Student: The target is a probable nicotinate-nucleotide adenylyltransferase from Actinomycetota: MNKIGILGGTFDPPHEAHLEIARRSISQFGLNKVVFIPSGNPWQKKDSTSFLHRFEMTKILINESEYFEISDIEKSEENPSYTYETLLRFDHPKKELYFILGSDTAMNIKTWKNHNKLSELTNFLIALRREDNNETLKEYFPFEYSLIDGEKVDLSSSNIRSKLKRNEINDKDLSKEVLNYIKDNNLY

The starting binder is: MSRLERFLGQRGIPLEELIEAVTEYAIELGMSPEEAEQFAIDAVLSHRDGDLVEDLMEAVEDYVS

Tutor: Every structure and outcome here is a computed prediction, with no lab measurement behind it.

Student: The first mutant is R48->I/E58->R/Y63->H. Binder R48 forms a salt bridge with target E74 and touches S39, T83 and W112; E58 pairs with target R161, and Y63 meets target K45. Does this make the binder stickier?

Tutor: No, it is predicted to be far less sticky, with no reliable pose. Removing one charged partner and reversing another probably hurts, though the mutations cannot be separated.

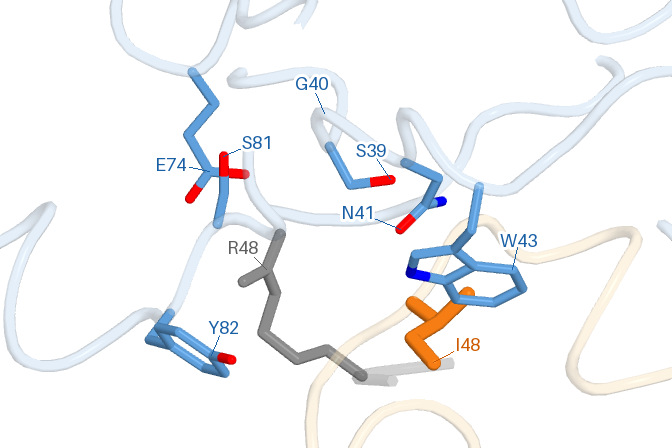
R48->I laid onto the earlier pose near target E74 and S39, with the old side chain gray, the new orange and target residues blue. Each close-up shows one of several predicted models, with close polar atoms joined by dashes; a bond that most other predictions lack is treated as absent in the text.

Student: Next is F39->A/S46->P/G50->E/S65->T. Binder F39 and S46 contact target W43, S46 also meets Y82, G50 hydrogen-bonds to target T105, and S65 grazes target K45. Is it at least as good as the incumbent?

Tutor: No, it is predicted to fall far short, and its placement is uncertain. Proline may distort the third helix, or glutamate may crowd the following loop.

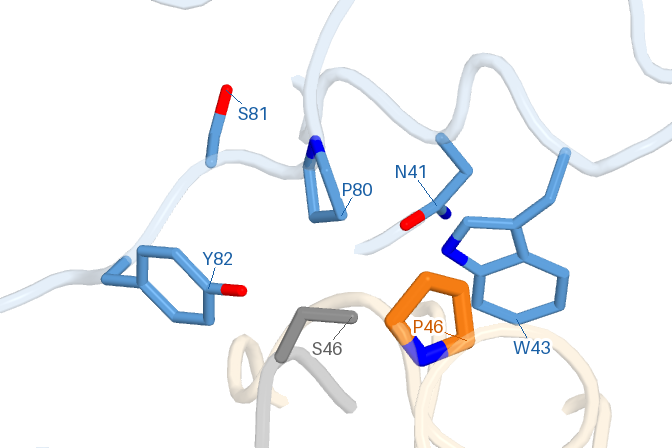
S46->P laid onto the earlier pose near target W43 and Y82.

Student: Take G12->V/R48->K. Binder G12 makes a backbone hydrogen bond to target N108, and R48 pairs with target E74. Stronger or weaker?

Tutor: Stronger, by prediction, so this becomes the incumbent. V12 rests against target M107 and Y140, while the backbones of binder R11 and I13 take over bonding to N108. K48 keeps the salt bridge and hydrogen-bonds to target S81. Added hydrophobic contact with the charge preserved could explain the gain.

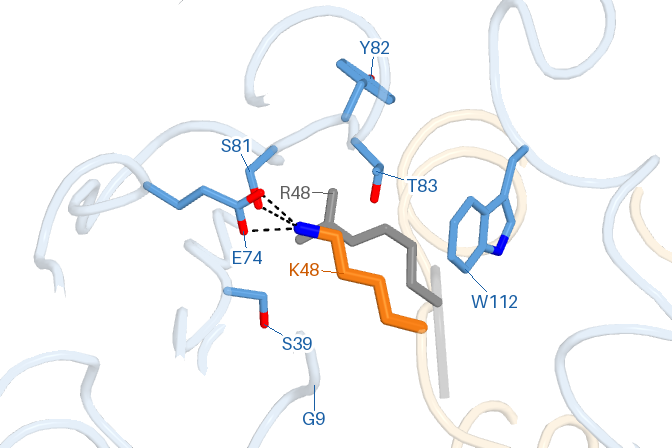
R48->K among target E74, S81 and W112.

Student: What about R11->W/F39->W/S46->F/K48->S? Binder R11 and K48 pair with target D132 and E74; F39 and S46 lie against target W43 and Y82. Does binding go down?

Tutor: Yes, predicted binding drops sharply, leaving no dependable pose. Both salt bridges become impossible, and the larger rings may not fit.

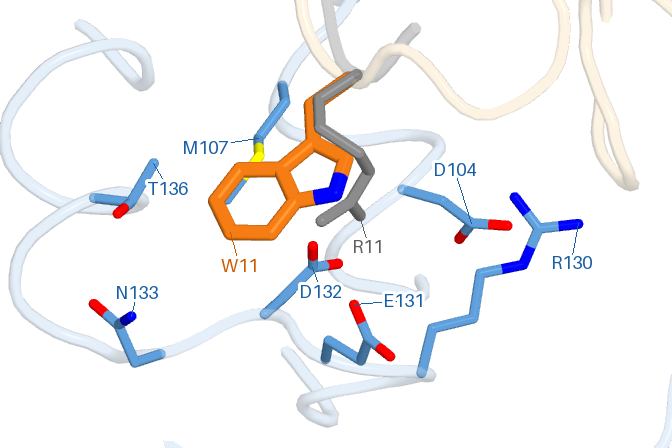
R11->W near target M107, E131 and D132.

Student: Consider V12->G/E37->Q/F39->L/K48->R. Binder V12 touches target M107 and Y140, F39 touches W43, and K48 pairs with E74; E37 has no steady partner. Is it stickier?

Tutor: No, less sticky in the prediction. L39 and R48 keep those partners, but G12 gives up the hydrophobic contact, and binder R11 and I13 lose their bonds to target N108. Undoing the earlier pair of mutations plausibly undoes their benefit.

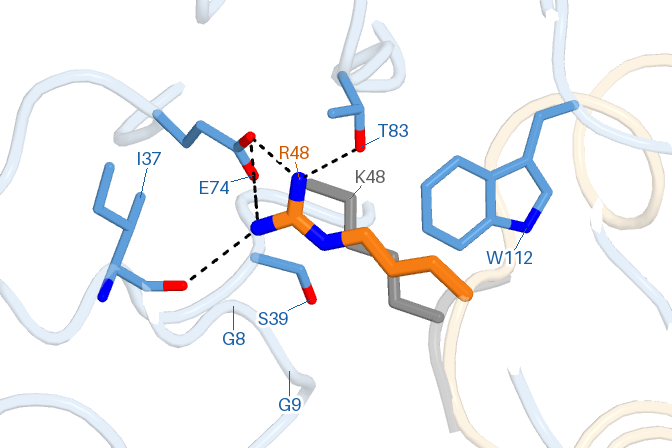
K48->R beside target E74, T83 and W112.

Student: Now L15->A/D51->S. Binder L15 touches target T111; D51 hydrogen-bonds to target S156 and S158 but sits near the like-charged D104. Does this measure up to the incumbent?

Tutor: Yes, it is predicted to match it, so the incumbent stays. A15 still reaches T111, and S51 bonds to S158. Relief from repulsion may offset the lost S156 bond.

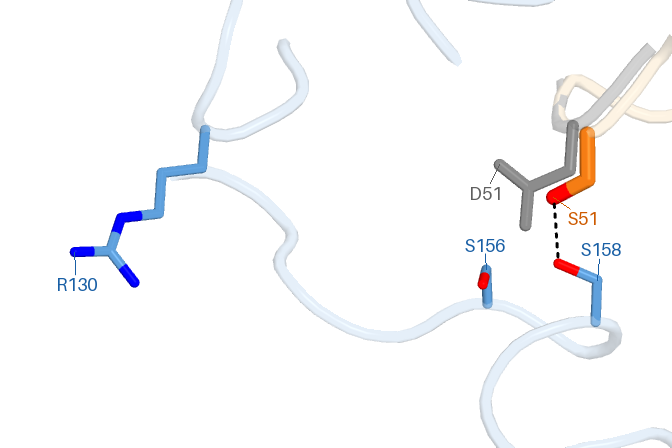
D51->S near target S156 and S158.

Student: In E37->K/L45->H/H47->N/Y63->A, binder E37 has no lasting contact, L45 meets target Y82 and K113, H47 bonds through its backbone to target W112, and Y63 touches target W43. Would you call it stronger or weaker?

Tutor: Stronger in the model, and all four carry forward. H45 keeps its neighbors and adds a hydrogen bond to the backbone of target T111. N47 retains the W112 bond, A63 only brushes W43, and K37 has no steady partner. Histidine's ability to both pack and bond may help, but its share is unknown.

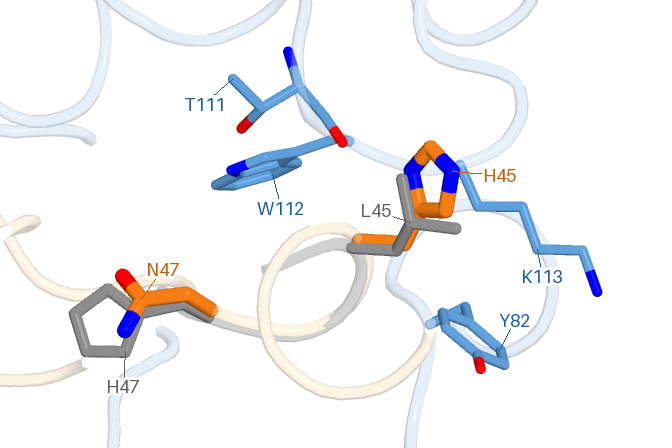
L45->H/H47->N beside target Y82, T111, W112 and K113.

Student: Then R11->K/H45->Q. Binder R11 contacts target M107, N108 and D132; H45 contacts target Y82, T111 and K113. Does binding drop?

Tutor: No, it is predicted to stay level, and the incumbent remains. K11 keeps the D132 salt bridge and adds a bond to target E131's backbone. Q45 holds only K113, suggesting that histidine's other contacts are dispensable here.

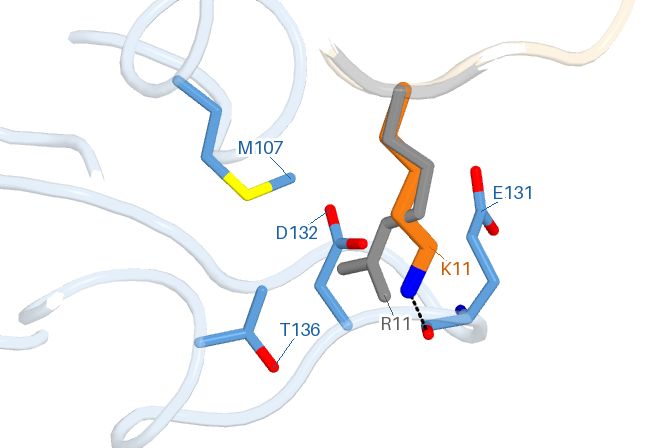
R11->K near target E131 and D132.

Student: Try L15->Q/A43->L/D49->M/A59->Y. Binder L15 touches target T111, A43 and more faintly A59 touch target W43, and D49 hydrogen-bonds to target T10's side chain and backbone. Any stickier?

Tutor: No, the model has it less sticky. Q15 and L43 keep their partners, and Y59 gains a bond to target Q44. But M49 cannot replace aspartate's hydrogen bonds, and binder G50 loses target T105. Loosening this loop probably outweighs the new contact.

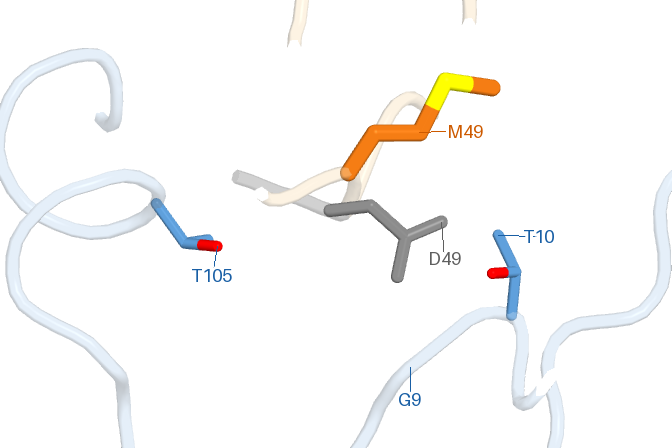
D49->M near target G9, T10 and T105.

Student: With F39->H/S46->G/N47->E, binder F39, S46 and N47 start out against target W43, Y82 and W112, respectively. Does it clear the incumbent's bar?

Tutor: No, its predicted binding is far below. H39 still meets W43, but G46 leaves Y82, E47 loses the W112 bond, and binder H45 loses its backbone bond to target K113. Flexible glycine may unsettle the helix end that positions these contacts.

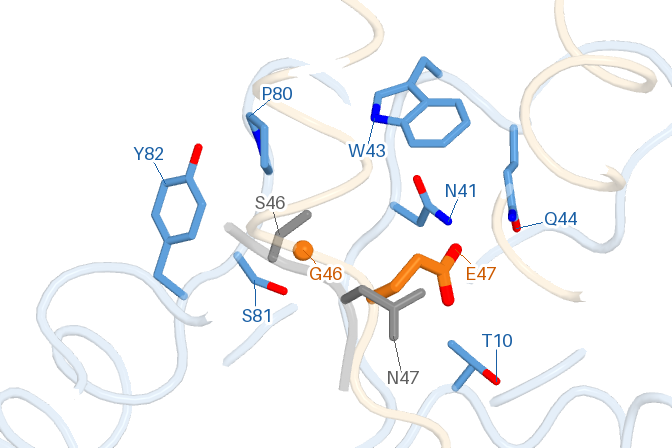
N47->E/S46->G near target T10, S81 and Y82.

Student: Next, I13->V/F39->A/D55->L. Binder I13 bonds through its backbone to target N108, F39 lies on target W43, and D55 pairs with target R161. Stronger or weaker?

Tutor: Much weaker, as predicted by the model. V13 and A39 keep their partners, while L55 merely skims target S158 and R161. The contacts don't clearly explain so large a drop, though alanine offers W43 much less surface.

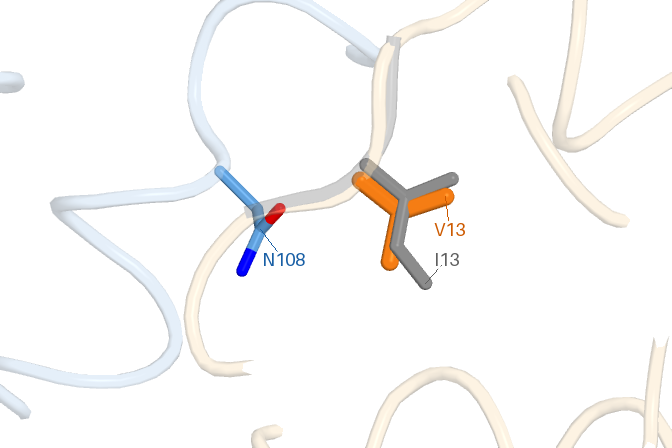
I13->V beside target N108.

Student: And R11->F/L15->V? Binder R11 pairs with target D132 and touches M107 and N108; L15 touches target T111. Is binding reduced?

Tutor: Yes, predicted binding falls steeply. F11 lies against target M107 and T136, losing D132 and N108, and V15 touches target K110 and T111. The binder's third helix also sheds contacts with target W43, P80 and Y82. The lost charge may have anchored the pose.

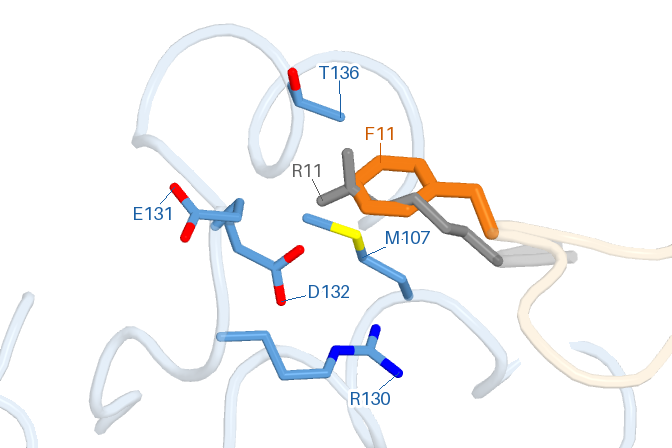
R11->F near target M107, D132 and T136.

Student: In D42->F/K48->H, binder D42 touches target W43 and P80, and K48 pairs with target E74 beside W112. Does the binder get stickier?

Tutor: No, it is expected to be far less sticky. F42 makes only glancing contact, H48 shifts toward target N108 and T111, and binder H45 and S46 leave target Y82. Shorter and mostly neutral, histidine seems a poor replacement for lysine's salt bridge.

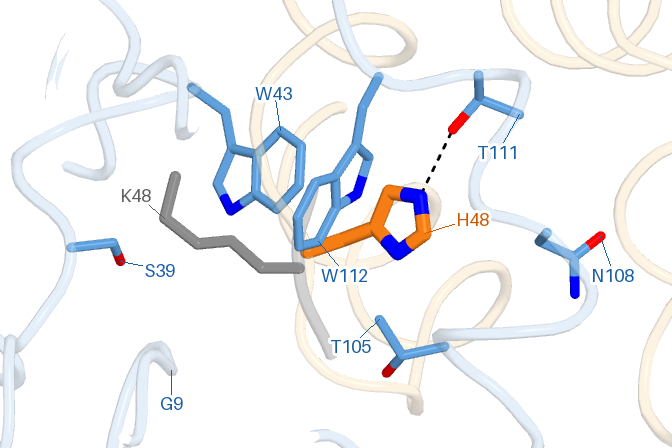
K48->H among target N108, T111 and W112.

Student: Take L8->K/L15->V/D55->S. Binder L8 has no steady contact, L15 touches target T111, and D55 pairs with target R161. Is it at least the incumbent's equal?

Tutor: Yes, it is predicted to surpass it and becomes the incumbent. V15 keeps T111, while K8 and S55 have no lasting partners. Binder R11 now touches target E131, and K48 reaches target G8 and T83. The cause is unclear, but the D55 salt bridge appears expendable, and V15's presence here points to R11->F as the earlier problem.

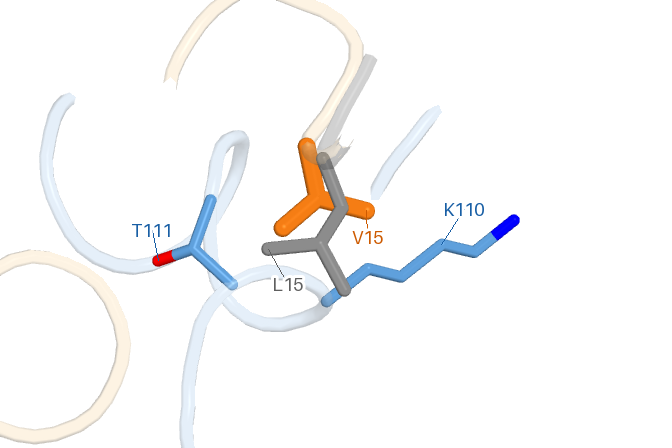
L15->V near target K110 and T111.

Student: Consider R11->T/H45->E/A63->W. Binder R11 pairs with target D132, H45 contacts target Y82, T111 and K113, and A63 grazes target W43. Does that bind more strongly or more weakly?

Tutor: Far more weakly, the prediction says, with no trustworthy pose. Losing the positive charge at binder position 11 again seems costly, though the other mutations may contribute.

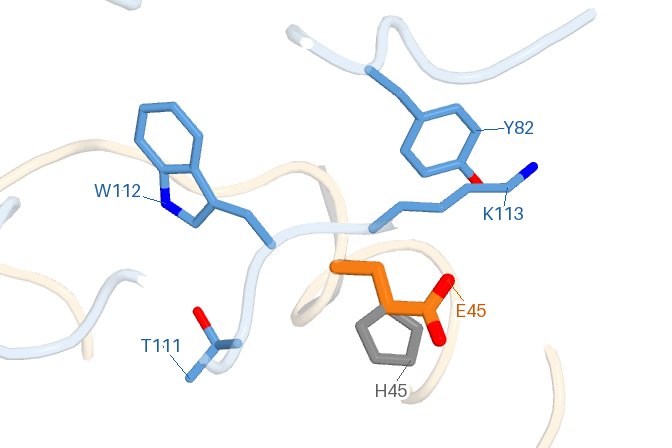
H45->E laid onto the earlier pose near target Y82, T111 and K113.

Student: Which design is best overall?

Tutor: The one carrying L8->K/G12->V/L15->V/E37->K/L45->H/H47->N/R48->K/D55->S/Y63->A, predicted to bind far better than the start, with a confidently modelled interface: MSRLERFKGQRVIPVEELIEAVTEYAIELGMSPEEAKQFAIDAVHSNKDGDLVESLMEAVEDAVS

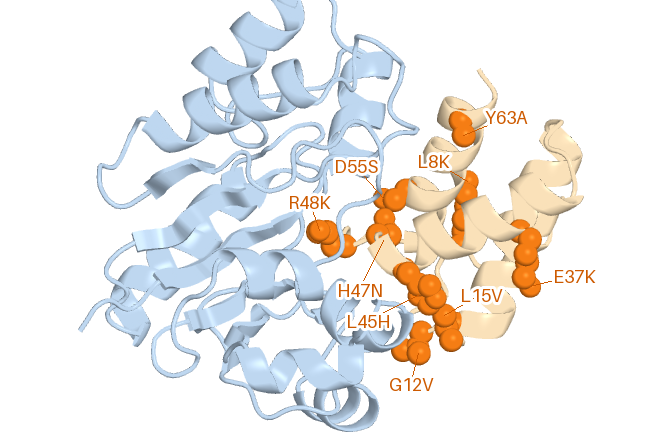
The final complex, with the target pale blue, the binder pale orange and side chains that differ from the start as orange spheres.

Student: So what does this target want from a binder?

Tutor: The predictions favor long, positive side chains at binder positions 11 and 48, facing target D132 and E74. They favor valine at 12 against target M107 and Y140, phenylalanine at 39 against W43, and aspartate at 49 bonding to T10. Small serine at 46 and glycine at 50 accompany backbone bonds from this stretch to target K113, W112 and T105, while binder E58 pairs with target R161. Binder positions 15, 45, 51 and 55 allow some variety.

Since the mutations came in groups, these preferences are inferences. The predictions argue against removing either positive charge, putting proline or glycine at 46, or trading the polar contacts at 48 and 49 for hydrophobic side chains.